# Reading a nanobody interface, substitution by substitution

The target is a putative pterin-4-alpha-carbinolamine dehydratase from Frankiaceae, or possibly one domain of it.

Target sequence: MPTRLDNSAVSTSLEALPGWIGDADRLRLEILVDGDESTAIVDEVMRAADAMDHHPVVEHGPGTTVFTVWTHSAGGVTELDLELARRISAILRSSGVTF

Starting nanobody (VHH): QVQLVESGGGLVQAGGSLRLSCAASGRLSSNLAMGWYRQAPGKQRELVAAILSSGGTYYGDFVKGRFTISRGNAKNTVYLQMNSLSVEDTAVYYCAAFKGIIIVNGIKSENNVLYWGQGTQVTVSS

Predicted complex (target, then binder):
């Protein structure tokens, strides 16, 4: 069972995750991206999530896509969420995002 | 080389409206998102609104439904209709064209700006 991180640990970890915001409860990243490109990015993200057996919540608005990550069984952010956030950021960098 | 040229700024009473325009000169890729930033004295530049070539939009939280971004037919012109202006909207407004995907939940969203306009002053008097 992964261990929930406290706010100090999450705050420190976010310094290495530019663009991500959050606290001990959840991490969040919001992007403006075309629908076709969003689908391709989300497909790649879900493949990375499958490999970890750990998935983000993905929400779509008009032109926006939101990734929210936390560990339900821990009631907050764990090392699994930080690793998933790192993988999402890597996918976005390979898609042309500059953080 | 692309230049972005803003127009429509000026002095307006609180509660009033202005419409900003921005036209690209030169060869602008039709796929670039465009938008508006603003910078008030002593503050960091902040994203006001952005629009994808496909029409998807984003507005900063402070806009509160008062502004509308739109795109001209050729997609190389962007407009910002600003209604219900208050003193807090006083700033230099910059047109921007973006490279790639825009992260909208952080100050670092400027990292994806490929072209900047020179800015147009908006002053709201009480």
């Amino acid at each position: 069972m992964p261990t929930r991180l406290d706010n100090s640990a999450v705050s420190t970890s976010l310094e290495a995750l530019p663009g991500w915001i959050g606290d001990a409860d959840r991490l969040r990243l919001e992007i403006l991206v075309d629908g076709d490109e969003s689908t391709a990015i989300v497909d790649e993200v879900m493949r990375a999530a499958d490999a970890m057996d750990h998935h983000p919540v993905v929400e779509h608005g008009p032109g926006t896509t939101v990734f929210t990550v936390w560990t339900h069984s821990a009631g907050g952010v764990t090392e699994l969420d930080l690793e998933l956030a790192r993988r999402i950021s890597a996918i976005l960098r390979s898609s042309g995002v500059t953080f | 080389q692309v230049q972005l040229v803003e127009s429509g700024g000026g002095l307006v009473q609180a509660g009033g409206s202005l419409r900003l325009s921005c036209a690209a000169s030169g060869r602008l890729s039709s796929n670039l998102a465009m938008g508006w930033y603003r910078q008030a004295p002593g503050k960091q530049r902040e994203l006001v609104a952005a629009i994808l070539s496909s029409g998807g939009t984003y507005y900063g939280d402070f806009v509160k439904g008062r502004f509308t971004i739109s795109r001209g037919n050729a997609k190389n012109t962007v407009y910002l209709q600003m209604n219900s202006l208050s003193v807090e909207d006083t700033a230099v407004y910059y047109c921007a064209a973006f490279k790639g995907i825009i992260i909208v939940n952080g100050i670092k969203s400027e990292n994806n700006v490929l072209y900047w306009g020179q800015g147009t002053q908006v002053t709201v008097s009480s």

The site centers on a target strand, L29 to L32, which leads through V33 and D34 to a helix carrying E37 and I41. Nearby lie the target's G19, I21, P62 to T64, and its terminal loop, G96 to F99.

Numbering runs sequentially along each chain, with no antibody scheme. Each round changes the nanobody and compares it with the parent sequence, the best design so far. All structures and binding effects here are computed predictions, not measurements.

## Round 1: L52T

What happens when a CDR2 leucine becomes a smaller, polar threonine? L52T is predicted to be neutral. L52 lies against target L32, V33 and D34, whereas T52 keeps the L32 contact and hydrogen-bonds to D34. The new bond may simply offset the lost packing. The parent sequence stays.

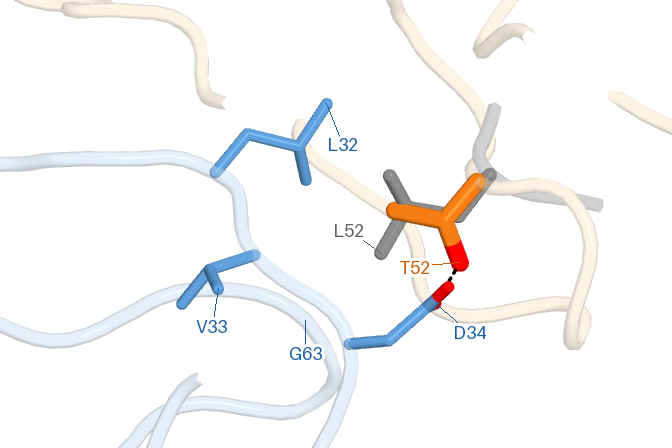
L52T beside target L32, V33 and D34, with the old side chain gray, the new one orange and target residues blue. In every panel, a dashed line is a polar contact in that particular model; only those that persist from model to model count as bonds in the text.

## Round 2: N111W

How does tryptophan fare at CDR3 position 111? The calculation strongly disfavors it. N111 rests on target T98 and F99 and hydrogen-bonds to the F99 backbone. The variant cannot be placed reliably, so we can only infer that the large ring is a poor replacement for that amide.

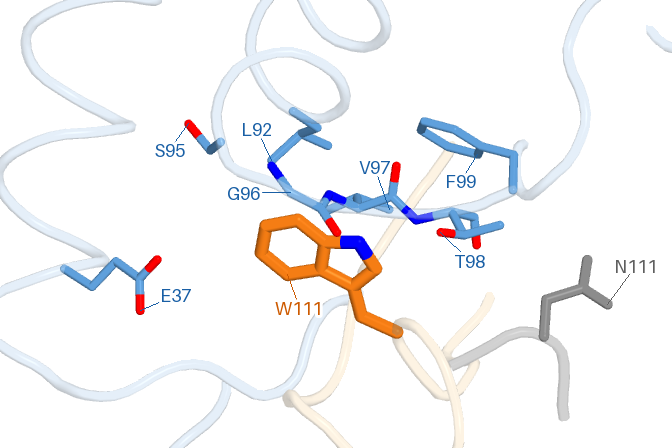
N111W laid onto the parent's pose, near target V97, T98 and F99.

## Round 3: I102F and N105G

What if CDR3 gains a ring and loses a side chain? The pair is predicted to be highly deleterious, leaving no dependable pose. In the parent, I102 contacts target L32 and shares a backbone hydrogen bond with it, while N105 only grazes the area around target I21. Either phenylalanine's bulk or glycine's flexibility could upset the backbone pairing.

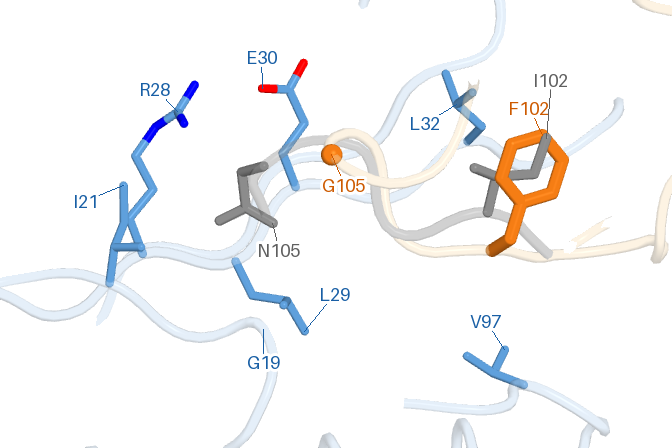
I102F and N105G with target I21, E30 and L32.

## Round 4: I101V and E110D

Does shortening two CDR3 side chains matter? This variant underperforms in silico. V101 retains the isoleucine's contacts with target I31, V33 and V97 but no longer reaches E37 or I41. Position 110 has no steady contact in either form. Poorer hydrophobic filling is plausible, although neither substitution is tested alone.

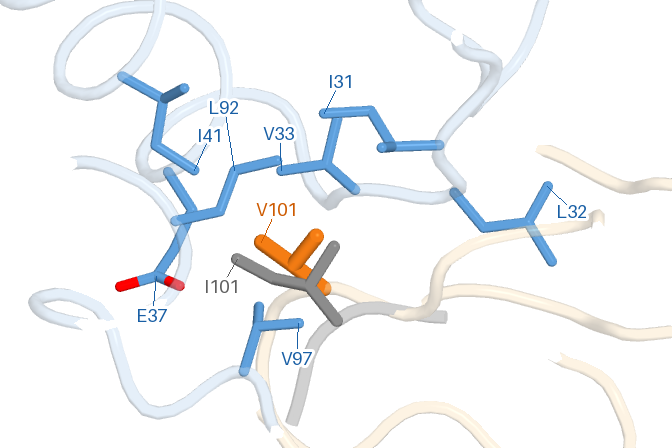
I101V among target I31, V33, E37, I41 and V97.

## Round 5: N31K and G100R

What do two added positive charges do? Together they are predicted to strengthen binding. Neither original residue has a steady target partner. Now R100 in CDR3 forms a salt bridge with target E37, and K31 in CDR1 brushes target D34. Complementing this acidic patch may explain the gain, and both substitutions enter the parent sequence.

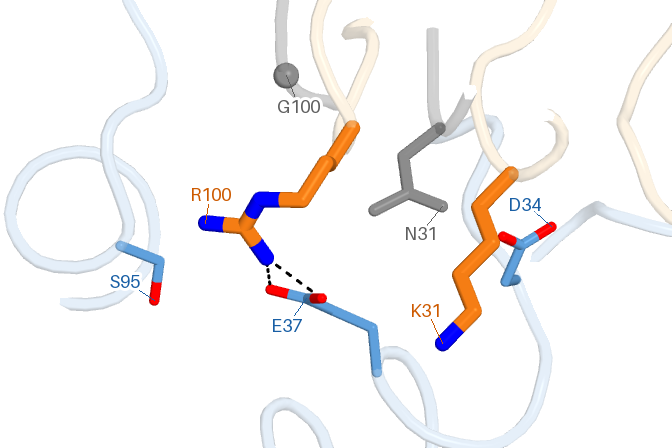
N31K and G100R near target D34 and E37.

## Round 6: I101S

Can serine stand in for isoleucine at 101? I101S is predicted to weaken binding sharply. The parent's I101 nestles among target V33, E37, I41 and V97, while the variant has no trustworthy placement. A small hydroxyl group probably cannot cover this largely nonpolar patch.

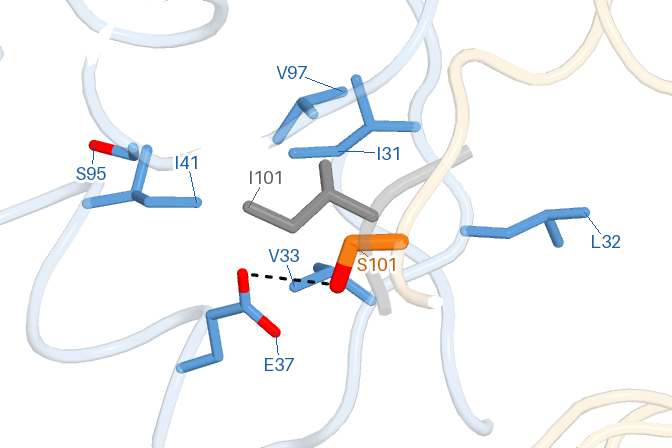
I101S with target V33, E37, I41 and V97.

## Round 7: L52T

How does L52T behave in the current parent? This time the calculation favors it, and it is kept. L52 contacts target L32 and G63; T52 contacts L32 and D34, hydrogen-bonding to the latter. Farther away, binder K99 and N112 gain hydrogen bonds to the backbone of target G96 and T98, respectively. The value of a substitution appears to depend on the surrounding sequence.

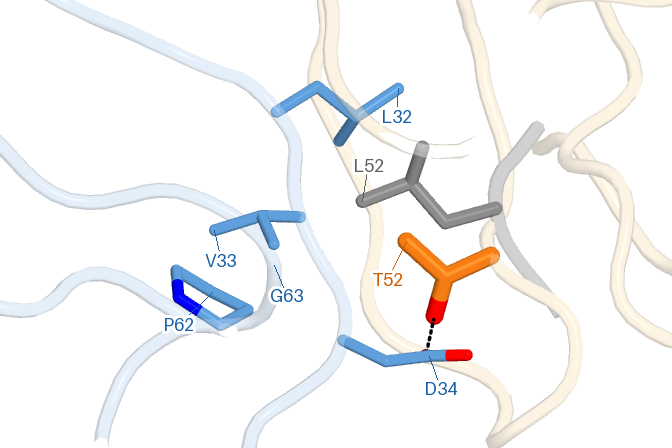
L52T with target L32, D34 and G63.

## Round 8: G56V and I102S

What follows from valine in CDR2 and serine in CDR3? The pair underperforms badly in silico, and its pose is uncertain. The parent's G56 skims target P62 and G63, and I102 pairs with target L32. Serine can still make backbone bonds, but it offers less nonpolar surface and favors strands less than isoleucine does. Crowding at 56 could also contribute.

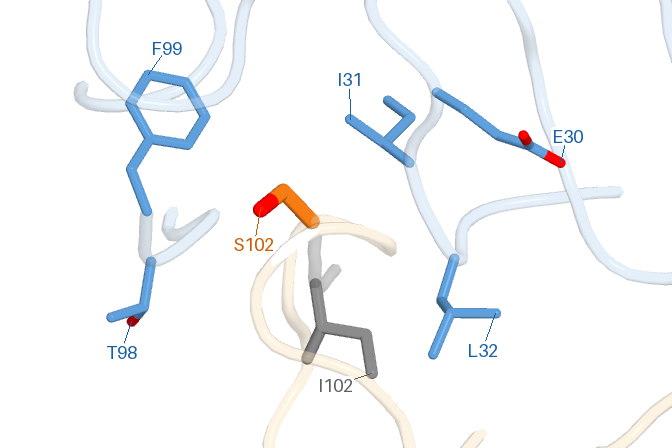
I102S beside target E30, I31 and L32.

## Round 9: G56I and N112D

And if isoleucine at 56 comes with aspartate at 112? The predicted effect is strongly deleterious. I56, like glycine, makes only glancing contact. D112 loses the asparagine's hydrogen bond to the target T98 backbone, and binder T52 and S54 each lose a bond to target D34. Aspartate lacks the amide's hydrogen-bond donor, which may matter, but the two effects cannot be separated.

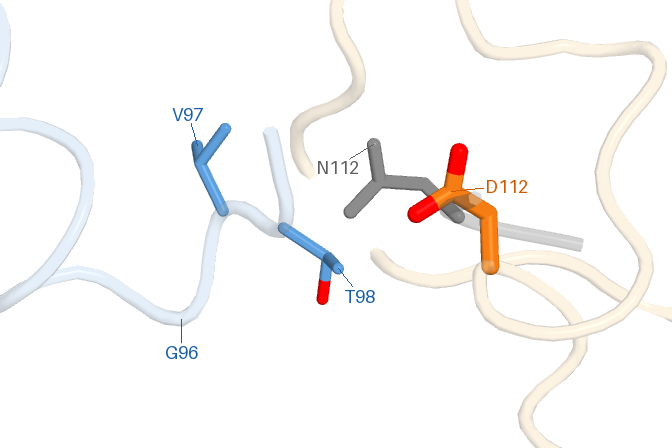
N112D next to target G96, V97 and T98.

## Round 10: I101P

How does proline compare with isoleucine at 101? It is heavily disfavored by the calculation, with no reliable complex. I101 fits against target I31, V33, I41 and V97. Proline likely gives up that reach and constrains the backbone just beside the paired stretch.

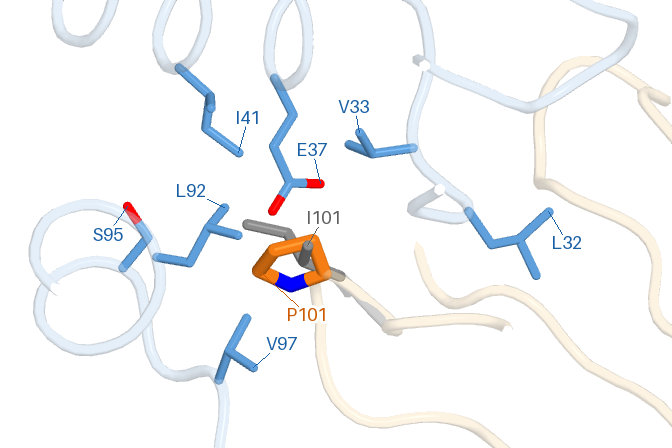
I101P among target V33, I41 and V97.

## Round 11: A33N

What does an amide do at CDR1 position 33? A33N is predicted to be beneficial and joins the parent sequence. Alanine lightly touches target L32, and asparagine adds only a faint contact with D34. Elsewhere, binder A50 settles against target L32 and binder N112 against target V97, while binder S54 loses its backbone bond to D34. The local contacts do not explain the gain, which may be indirect.

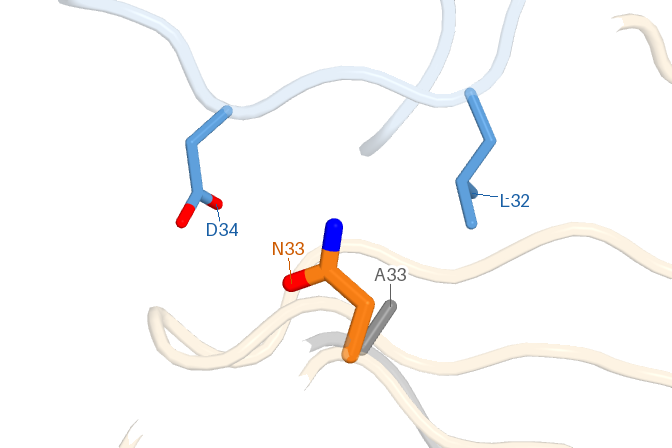
A33N near target L32 and D34.

## Round 12: R100V

What happens when valine replaces the arginine at 100? Predicted binding weakens, so R100 stays. The salt bridge to target E37 disappears, and the pose shifts to put V100 against target I31, V33 and V97. Binder I101 now pairs with the target L32 backbone, but binder K99 loses its bonds to target G96 and T98. The new contacts apparently do not repay the losses.

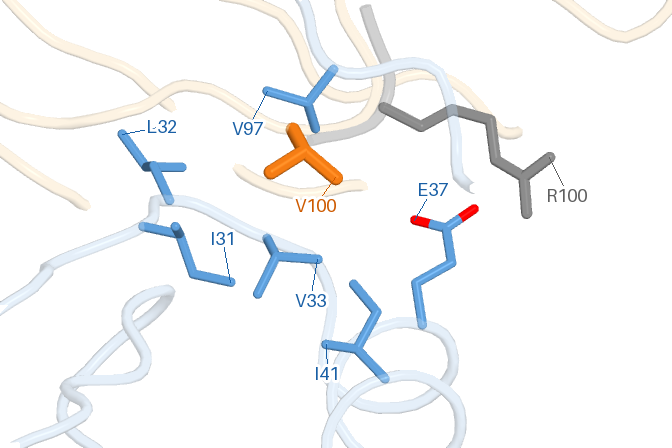
R100V with target I31, V33, E37 and V97.

## Round 13: K108A

Does the lysine at CDR3 position 108 matter? K108A is neutral in the calculation and is not retained. K108 has no lasting target contact, and A108 only brushes target G19 and T98. Binder N105 loses its contacts with target E30, at no evident net cost.

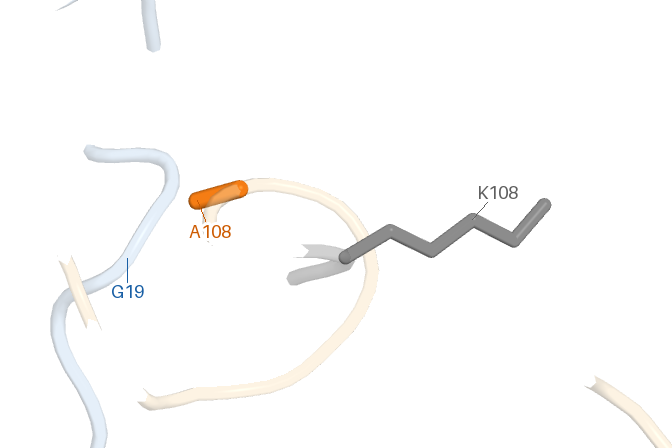
K108A near target G19.

## Round 14: N112M

Can methionine take over from N112? It underperforms by a wide margin in silico. N112 lies against target V97 and T98 and bonds to the T98 backbone, whereas M112 scarcely meets T98. Binder K99 also loses its bond to target G96. Like round 9, this suggests that the amide helps secure the target's terminal loop.

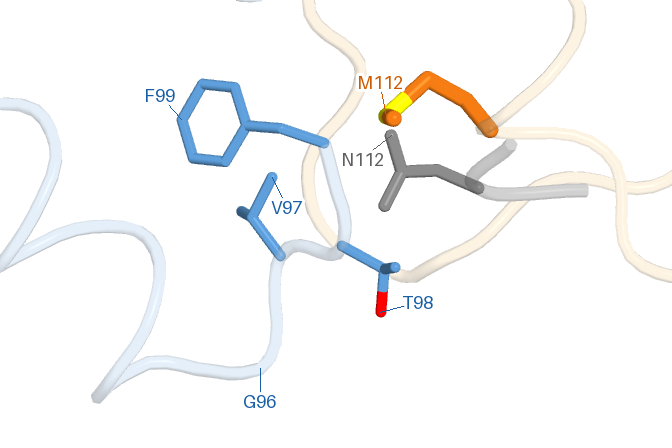
N112M beside target G96, V97 and T98.

## Round 15: S54F

What about an aromatic ring at CDR2 position 54? S54F is predicted to weaken binding greatly, and no convincing pose emerges. S54 hydrogen-bonds to target D34. Phenylalanine removes the hydroxyl and probably crowds a carboxylate that prefers polar neighbors.

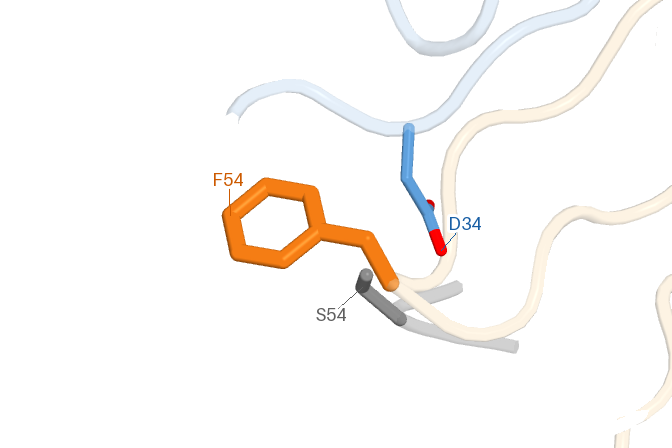
S54F laid onto the parent's pose, beside target D34.

## Round 16: R100V and K108A

What do the substitutions from rounds 12 and 13 do together? The pair outperforms the parent in silico, and both are carried forward. Position 100 again trades the salt bridge with target E37 for contacts with I31, V33 and V97. Binder S53 and S54 gain backbone bonds to target D34, while binder K99 loses its bonds to the terminal loop.

The pose shifts, moving CDR3 along by one residue: binder I101 and I103 take over from I102 and V104 in pairing with target L32 and E30. Neither lysine nor alanine at 108 holds a steady contact here, so the contacts leave open why the gain needs both substitutions.

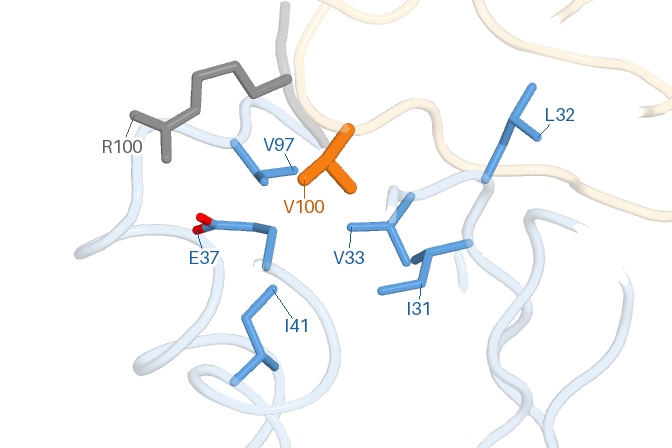
R100V among target I31, V33, E37 and V97.

## Round 17: N111M

How does methionine fare at 111? The calculation finds little difference, and the parent sequence is unchanged. N111 now only skims target T98 and F99, and M111 sits more closely against both without a net benefit. Its flexibility, or the shifted pose, may explain why it is tolerated where tryptophan is not.

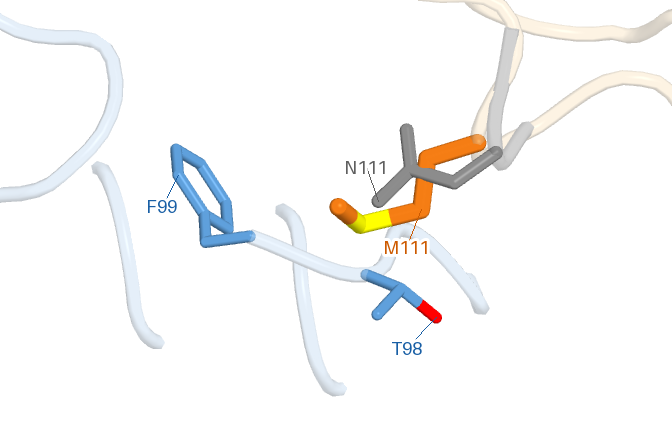
N111M with target T98 and F99.

## Round 18: N33H

What if histidine replaces the binder's N33? N33H is predicted to be markedly deleterious. Asparagine grazes target V33 and D34, and histidine adds light contacts with L32 and E37. However, binder S53 and S54 lose hydrogen bonds to D34, suggesting that the ring disturbs the neighboring CDR2.

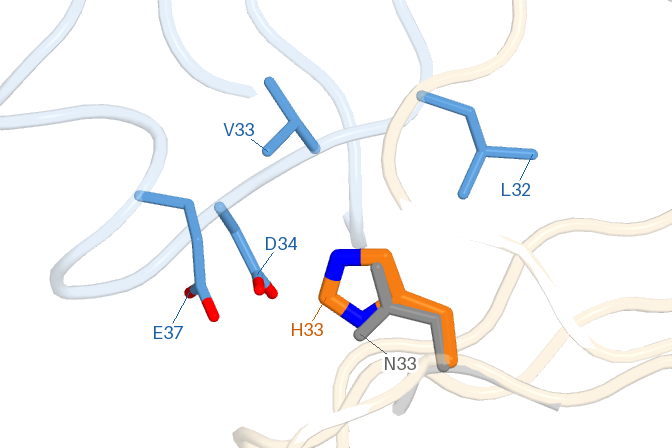
N33H near target L32, V33, D34 and E37.

## Round 19: N105S

Does a smaller polar residue at 105 change anything? N105S is predicted to be neutral, so asparagine remains. N105 rests against target I21, which serine hardly reaches. That contact seems to contribute little.

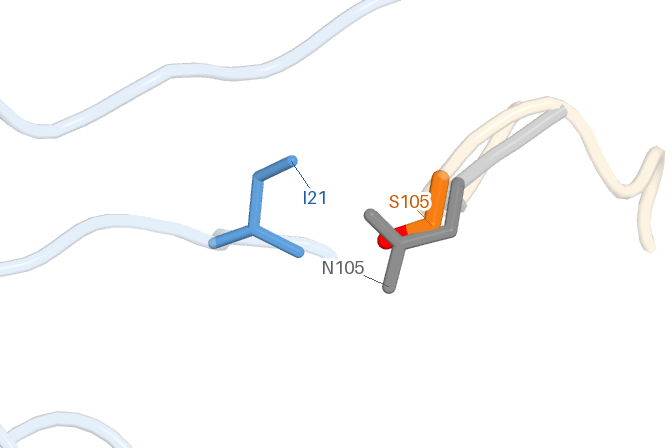
N105S beside target I21.

## The best design and what the target wants

The best design carries N31K, A33N, L52T, G100V and K108A. It far outperforms the start in silico, and its interface is predicted with confidence.

Final sequence: QVQLVESGGGLVQAGGSLRLSCAASGRLSSKLNMGWYRQAPGKQRELVAAITSSGGTYYGDFVKGRFTISRGNAKNTVYLQMNSLSVEDTAVYYCAAFKVIIIVNGIASENNVLYWGQGTQVTVSS

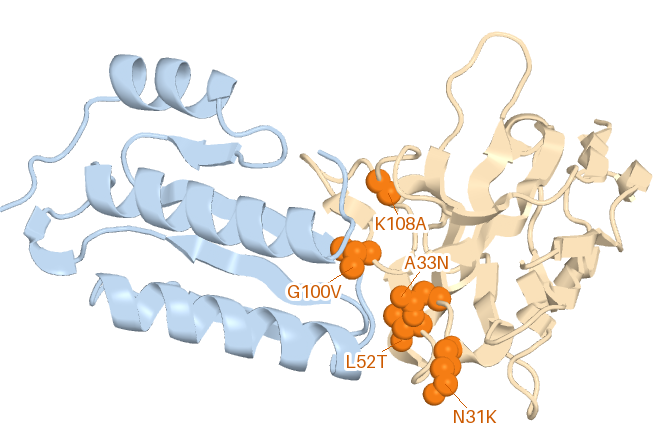
The final complex, with the target pale blue, the binder pale orange and side chains that differ from the start as orange spheres.

The predictions favor a CDR3 that runs along the target strand with branched, nonpolar side chains. Binder I101 and I103 make backbone bonds to target L32 and E30. Binder V100 covers target I31, V33 and V97, and binder I102 covers target V97 and F99. The binder's A50, Y58 and F98 gather around target L32.

Beside this core, they favor small polar groups: binder T52, S53 and S54 to hydrogen-bond with target D34, asparagine nearby at binder position 33, and binder N112 to hold the target T98 backbone. In the final pose, binder positions 105 and 111 tolerate serine and methionine, respectively.

They disfavor serine or proline at binder position 101 and tryptophan at 111, at least in the earlier pose, as well as phenylalanine at 54, histidine at 33 and methionine at 112. Valine at 100 is favored over arginine only alongside K108A, so those two substitutions are best judged together.